The target is toxin HicA from Eubacteriales: MSTFIKFLLRLCRGPISNDISFDDMSRFLKSIGCSMRKKSGGSHRHFKHPDYEKTITLMENTAIRRYQINDVRELLEHLDMCPEEEE

The starting antibody Fv, with each chain numbered sequentially: VH: EVQLVESGGGLVQPGGSLRLSCAASGFDFWYTAMHWVRQAPGKGLEWVASILVIIGITYYADSVKGRFTISADTSKNTAYLQMNSLRAEDTAVYYCARGNRNRGPPSSRMFHYWGQGTLVTVSS VL: DIQMTQSPSSLSASVGDRVTITCRASQSIYEYLAWYQQKPGKAPKLLIYSADTLQSGVPSRFSGSRSGTDFTLTISSLQPEDFATYYCQQYKRRRYTFGQGTKVEIK

Modelled complex:
Amino acid sequence: MSTFIKFLLRLCRGPISNDISFDDMSRFLKSIGCSMRKKSGGSHRHFKHPDYEKTITLMENTAIRRYQINDVRELLEHLDMCPEEEE
Amino acid sequence: EVQLVESGGGLVQPGGSLRLSCAASGFDFWYTAMHWVRQAPGKGLEWVASILVIIGITYYADSVKGRFTISADTSKNTAYLQMNSLRAEDTAVYYCARGNRNRGPPSSRMFHYWGQGTLVTVSS
Amino acid sequence: DIQMTQSPSSLSASVGDRVTITCRASQSIYEYLAWYQQKPGKAPKLLIYSADTLQSGVPSRFSGSRSGTDFTLTISSLQPEDFATYYCQQYKRRRYTFGQGTKVEIK
Repeated sequence: MSTFIKFLLRLCRGPISNDISFDDMSRFLKSIGCSMRKKSGGSHRHFKHPDYEKTITLMENTAIRRYQINDVRELLEHLDMCPEEEE
Repeated sequence: EVQLVESGGGLVQPGGSLRLSCAASGFDFWYTAMHWVRQAPGKGLEWVASILVIIGITYYADSVKGRFTISADTSKNTAYLQMNSLRAEDTAVYYCARGNRNRGPPSSRMFHYWGQGTLVTVSS
Repeated sequence: DIQMTQSPSSLSASVGDRVTITCRASQSIYEYLAWYQQKPGKAPKLLIYSADTLQSGVPSRFSGSRSGTDFTLTISSLQPEDFATYYCQQYKRRRYTFGQGTKVEIK
């Protein structure tokens, strides 16, 4: 099972954890088709997916918070990328 | 625009095998779930199988589990249904379907786009 | 698996009649229910999703409602082009299930 798929499954189903870094999440979001924009004068990073109307906002150099994980989970559900928890 | 075109249907004897194809265009196949739904002559709709294309996780109706295999080839934007050990009760029009990804959940799961269907007849 | 019990199996109605079709889920599916219309020889067409949200391009005479696990499709004034078979479908679980269908015949 690839590192990408393990990360995806963790975001879809896993317990909310505090050990997901900005770099790991940023890499993941780009790999599923998001583009990132940096506004001047801050640590905010805005991720857009062409098939999703909401923007995912993360803070560079900080751990990803619970609400941000939920925002990404919502994107993944929107894209129909999350399996059910059935084995 | 989204288009789904099934092919591969035909006449096959019981115990035989057949592979259906669903060629997709107008969307990024890699980010989607694909579905097969069948309809026996004069009968209702029956979901058969689904695949979450990017992760390869599959779901099957009990009536086909162990006999049918759904797969996808992202380089060809095509989903497949491999049907083995065919029975007379598998005779149906087989549709492929996809949700509407541009809507939010849960609407991305329901079947907005459908192909025209391909007929499979299992008869001795 | 979630069973969808649809009624009636068929009905006959006149143009202009109000038509009601019901679907009951064997367990809670929240609002994750779709209604489809299928005309002979054609693929199904999505009418309603999320129990009560009308799909774009579908006439406003169609509506959906939910009460617990009971779901209703209503056609407020039946038109000749509404001759078709209608199916409900739950999508709360990825092992999707359909109702058995309701054939609507125009008198």

Every statement about binding here, like every structure, comes from computation rather than experiment.

## Candidate 1: H:R101K and L:R94I

On the heavy chain, H:R101 salt-bridges target D51. On the light chain, L:R94 salt-bridges target D80 and hydrogen-bonds to C82 and E84 (target residues carry no prefix). The predicted effect of mutating both is negative. No reliable pose emerges; disrupted charge pairing is plausible, but neither mutation can be blamed alone.

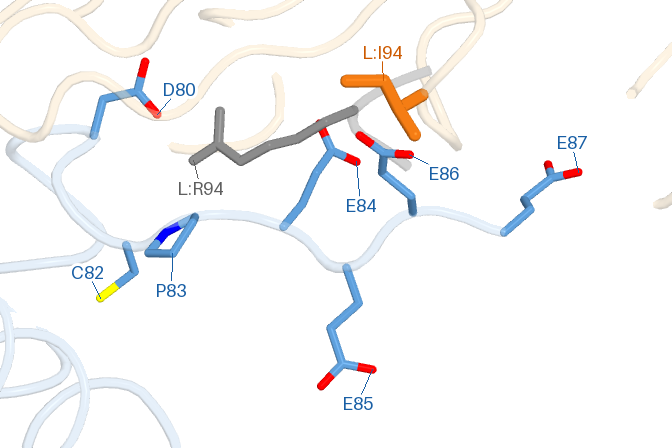
L:R94I, with the old side chain gray, the new one orange, and target residues including D80, C82 and E84 blue. In every panel, a dashed line is a polar contact in that particular model; the discussion ignores those that don't recur across predictions.

## Candidate 2: H:I54V and H:R109P

H:I54 rests against target F4 and M81, while H:R109 only grazes D80. This pair is predicted to bind worse than the baseline, and its placement is uncertain. Valine may fill the hydrophobic patch less well, or proline may distort CDR-H3.

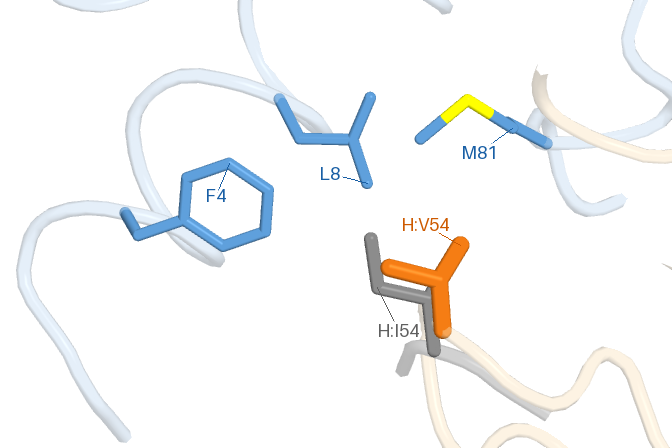
H:I54V overlaid on the earlier pose, near target F4, L8 and M81.

## Candidate 3: L:R95K

L:R95, in CDR-L3, has no stable contact with the target. The predicted effect is roughly neutral, so the starting design remains the baseline. Lysine makes no lasting contact either, which probably explains the tolerance. Elsewhere, contacts with target D80 grow as others with F4, I32 and G33 are lost.

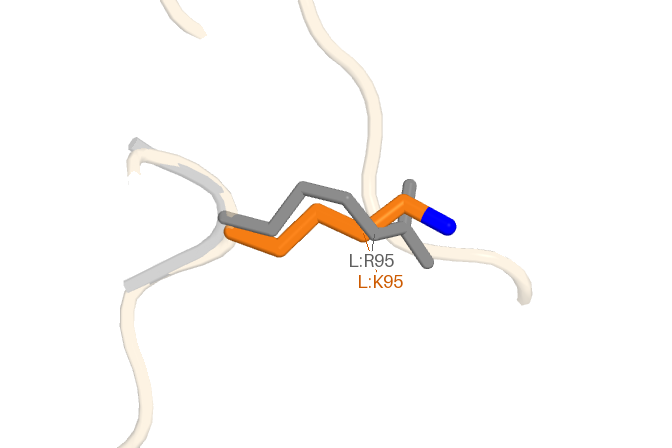
L:R95K, with the old binder overlaid on the new pose and no target residue close enough to show.

## Candidate 4: H:R103K and L:R94E

H:R103 brushes target H78, and L:R94 pairs with D80. Predicted binding is worse, with no dependable pose to inspect. Glutamate would put negative charge beside target D80 and E84, making repulsion a likely cause, though the lysine could contribute.

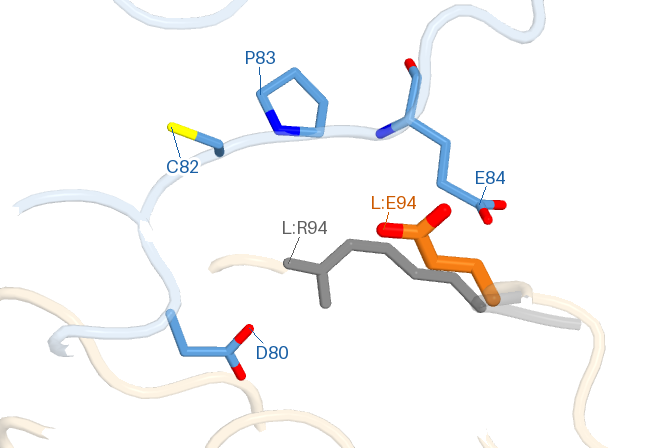
L:R94E overlaid on the earlier pose, beside target D80, C82, P83 and E84.

## Candidate 5: H:L52I

H:L52, in CDR-H2, lies against target P83. The mutant is predicted to bind better and becomes the baseline. Isoleucine reaches M81 as well as P83, suggesting that its branching suits this nonpolar surface. The H:N102 backbone also gains a hydrogen bond to target H78, while H:Y31 loses its bonds to I32 and G33.

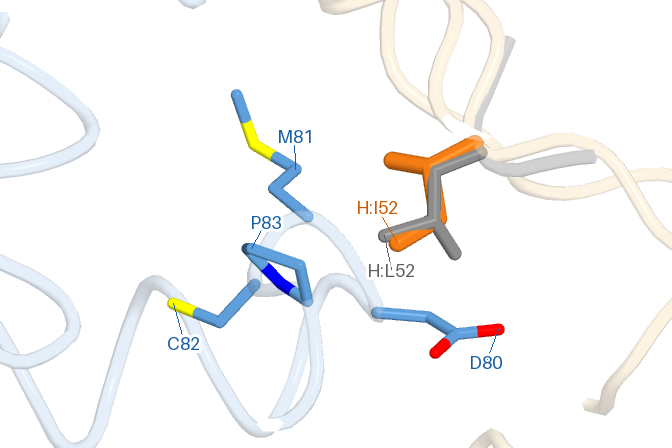
H:L52I beside target D80, M81, C82 and P83.

## Candidate 6: H:I52H and H:R109F

H:I52 covers target M81 and P83, and H:R109 skims E77, D80, C82 and E84. Here the predicted effect is strongly negative. Without a trustworthy pose, chemistry suggests two possible mismatches: a polar ring on a hydrophobic patch, and an aromatic group replacing a positive charge among acids.

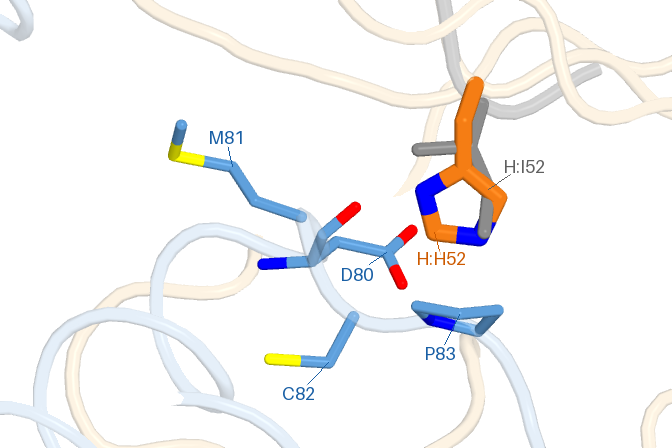
H:I52H overlaid on the earlier pose, near target M81 and P83.

## Candidate 7: L:R94H

L:R94 holds target D80 through a salt bridge and also bonds to C82 and E84. With histidine there, the Fv is predicted to bind worse. The pose shifts, and histidine keeps the E84 contacts but offers D80 only a hydrogen bond and loses the bond to C82. Arginine's reach and charge both seem useful.

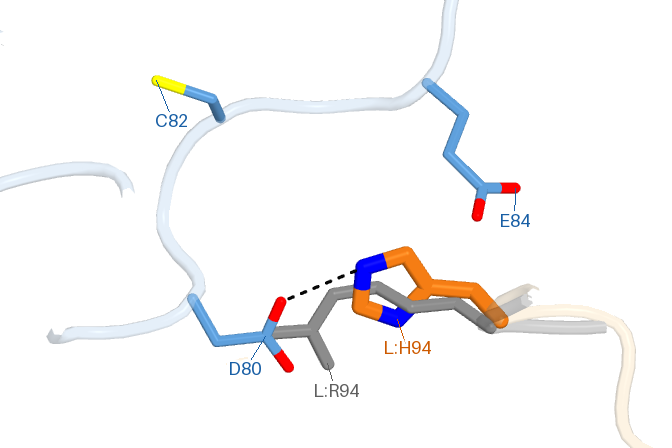
L:R94H near target D80, C82 and E84, with the old binder overlaid on the new pose.

## Candidate 8: H:A33T and H:G104R

H:A33, in CDR-H1, hardly reaches target D80, and H:G104, in CDR-H3, makes only glancing contact with E53 and H78. The predicted effect is positive, and both mutations join the baseline.

Threonine hydrogen-bonds to the side chain and backbone of D80, and the new arginine salt-bridges E53. Neighboring H:R103 also gains a bond to the backbone of target P50. Giving these acids partners probably helps, although the credit cannot be divided between the mutations.

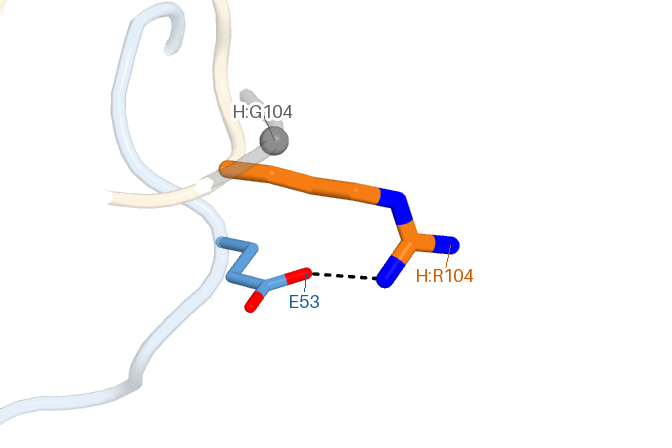
H:G104R beside target E53.

## Candidate 9: H:R103Y

H:R103 now lies along target D51, Y52 and E53 and bonds to the backbone at P50 and E53, despite the like charge of nearby K48. The tyrosine version is predicted to bind worse. The ring finds no steady contact, and H:R101, H:N102 and H:R104 all lose interactions, so the arginine may help seat the whole loop.

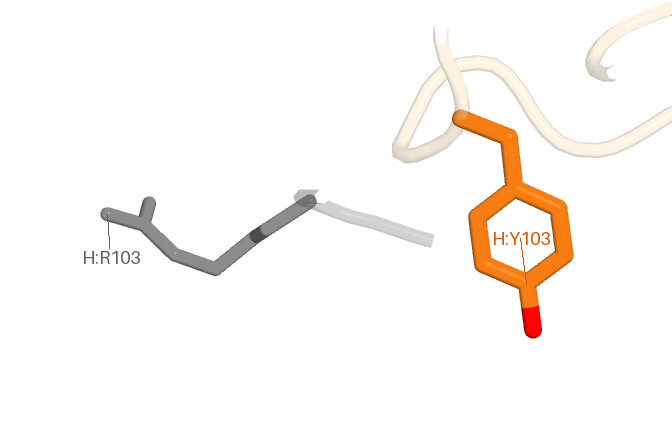
H:R103Y, with the old binder overlaid on the new pose and no target residue within drawing range.

## Candidate 10: L:R94H

In the current baseline, L:R94 still engages target D80, C82 and E84. Histidine again has a negative predicted effect. It hydrogen-bonds to D80 and touches E84, but the salt bridge is gone, the pose moves, and H:T33 loses its bonds to D80. The heavy-chain gains apparently cannot replace this arginine.

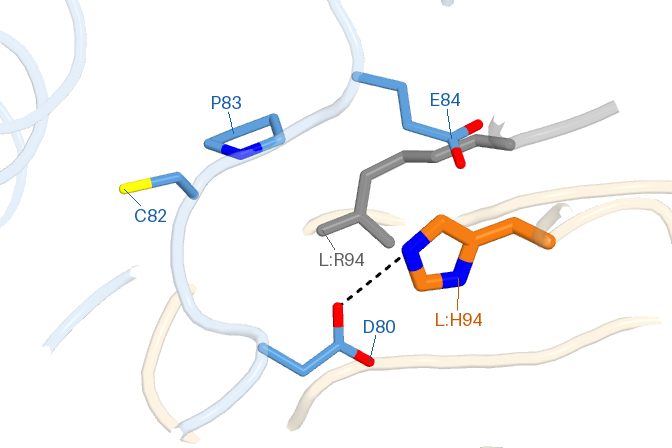
L:R94H beside target D80, C82, P83 and E84.

## Candidate 11: H:R103H

This mutation replaces the arginine running along target P50 to E53. Modelled binding is worse than the baseline's. Like tyrosine, histidine settles on no target residue, and H:R101 loses its packing against D51, although H:R109 gains a salt bridge to E84. A rigid ring may follow this loop less well than a long, flexible cation.

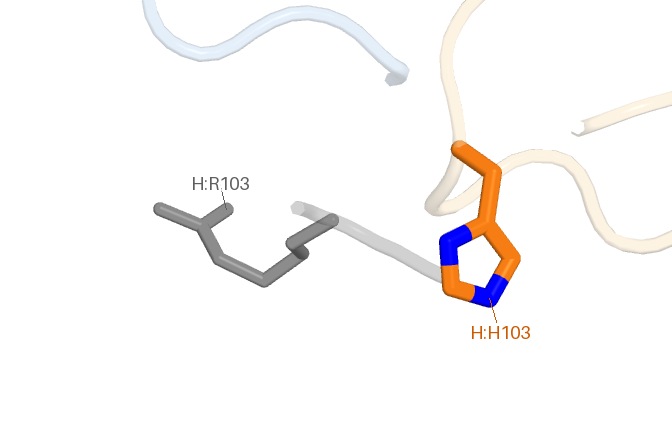
H:R103H, with the old binder overlaid on the new pose and no target residue near enough to draw.

## Candidate 12: H:R103N and H:S108H

H:R103 contacts the same target loop, while H:S108 hydrogen-bonds to the backbone of H78. Together the mutations have a negative predicted effect. Asparagine touches and bonds to E53 alone, histidine leans on L79, and H:T33 loses its bonds to D80. Reduced coverage of the loop would fit the other H:R103 results, but H:S108H may share the blame.

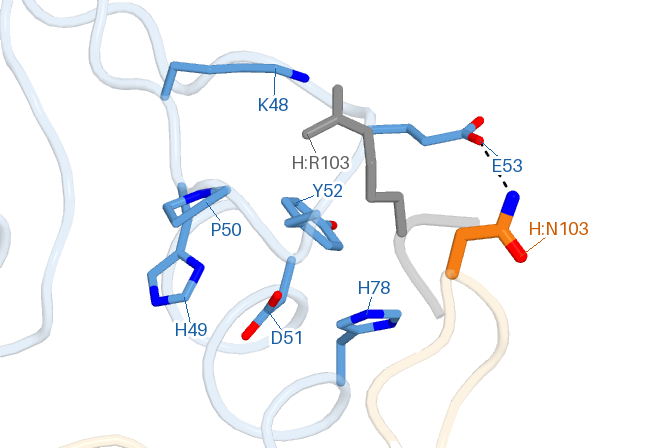
H:R103N with target K48 through E53 and H78.

## Candidate 13: H:H35L

H:H35, in CDR-H1, has no persistent target contact. The leucine mutant is predicted to bind worse. Leucine also stays off the target, but H:T33 loses its bond to the D80 backbone. The effect may be indirect, with histidine supporting the shape of the binding site.

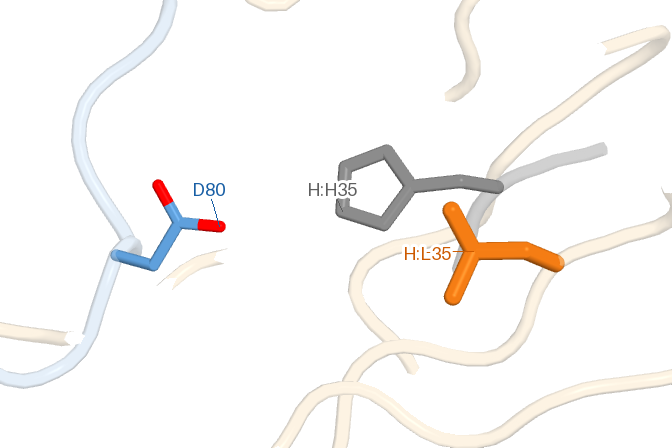
H:H35L with target D80.

## Candidate 14: H:Y31L

H:Y31 hydrogen-bonds to the backbone of target S31 and sits against S31, I32 and M81. This candidate is predicted to bind better and is carried forward. Leucine retains I32 and M81 while giving up S31. A smaller aliphatic group may suit these hydrophobic residues, but no new contact explains the gain.

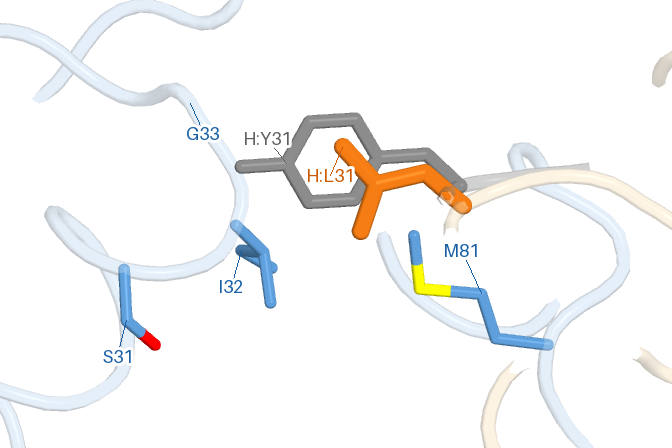
H:Y31L near target S31, I32, G33 and M81.

## Candidate 15: H:P105V

H:P105, in CDR-H3, rests on target E53. The predicted effect is positive, and the mutation is kept. Valine itself only grazes H78, but the pose shifts: H:W30 meets target G33, H:I54 meets I32 and H:I55 meets F4. Meanwhile H:L31 leaves I32 and M81, and H:T33 loses its bond to the D80 backbone. Removing proline's backbone constraint may let the Fv settle differently.

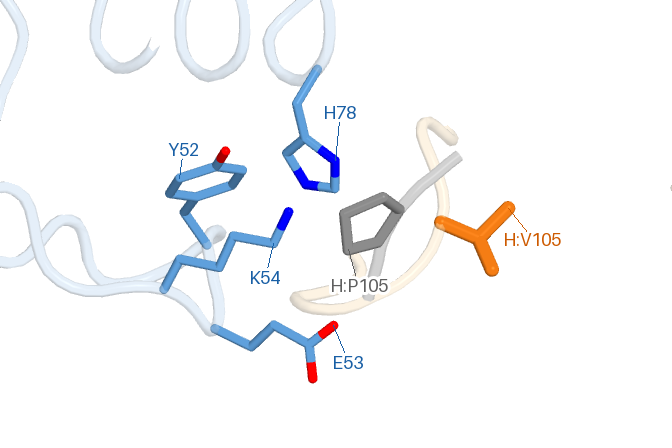
H:P105V near target Y52, E53, K54 and H78.

## What the predictions favor

The best design overall is candidate 15, carrying H:Y31L, H:A33T, H:L52I, H:G104R and H:P105V: VH: EVQLVESGGGLVQPGGSLRLSCAASGFDFWLTTMHWVRQAPGKGLEWVASIIVIIGITYYADSVKGRFTISADTSKNTAYLQMNSLRAEDTAVYYCARGNRNRRVPSSRMFHYWGQGTLVTVSS VL: DIQMTQSPSSLSASVGDRVTITCRASQSIYEYLAWYQQKPGKAPKLLIYSADTLQSGVPSRFSGSRSGTDFTLTISSLQPEDFATYYCQQYKRRRYTFGQGTKVEIK

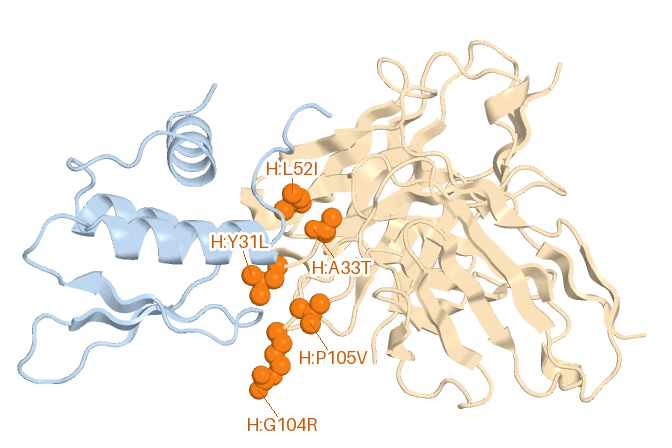
The final complex, with the target pale blue, the binder pale orange, and side chains that differ from the start as orange spheres.

This design is predicted to bind far better than the start, with a confidently modelled interface.

The predictions favor arginines facing the target's acidic loops. H:R101 and H:R104 pair with D51 and E53, with H:R103 lying along the same stretch. L:R94 pairs with D80, H:R109 with D80 and E84, and L:R93 with E87. Single mutations support arginine most directly at L:R94 and H:R103.

The target's hydrophobic F4, I32 and M81 appear to suit branched nonpolar side chains, supplied by H:I52, H:I54 and H:I55, with H:W30 resting on G33. H:L31 and H:V105 are also favored, despite little direct contact in the final pose.

The models argue against shortening or neutralizing L:R94, putting rings in place of H:R103, and swapping H:H35 for leucine. A polar residue at H:I52 or an uncharged one at H:R109 also looks risky, though that evidence comes only from paired mutations.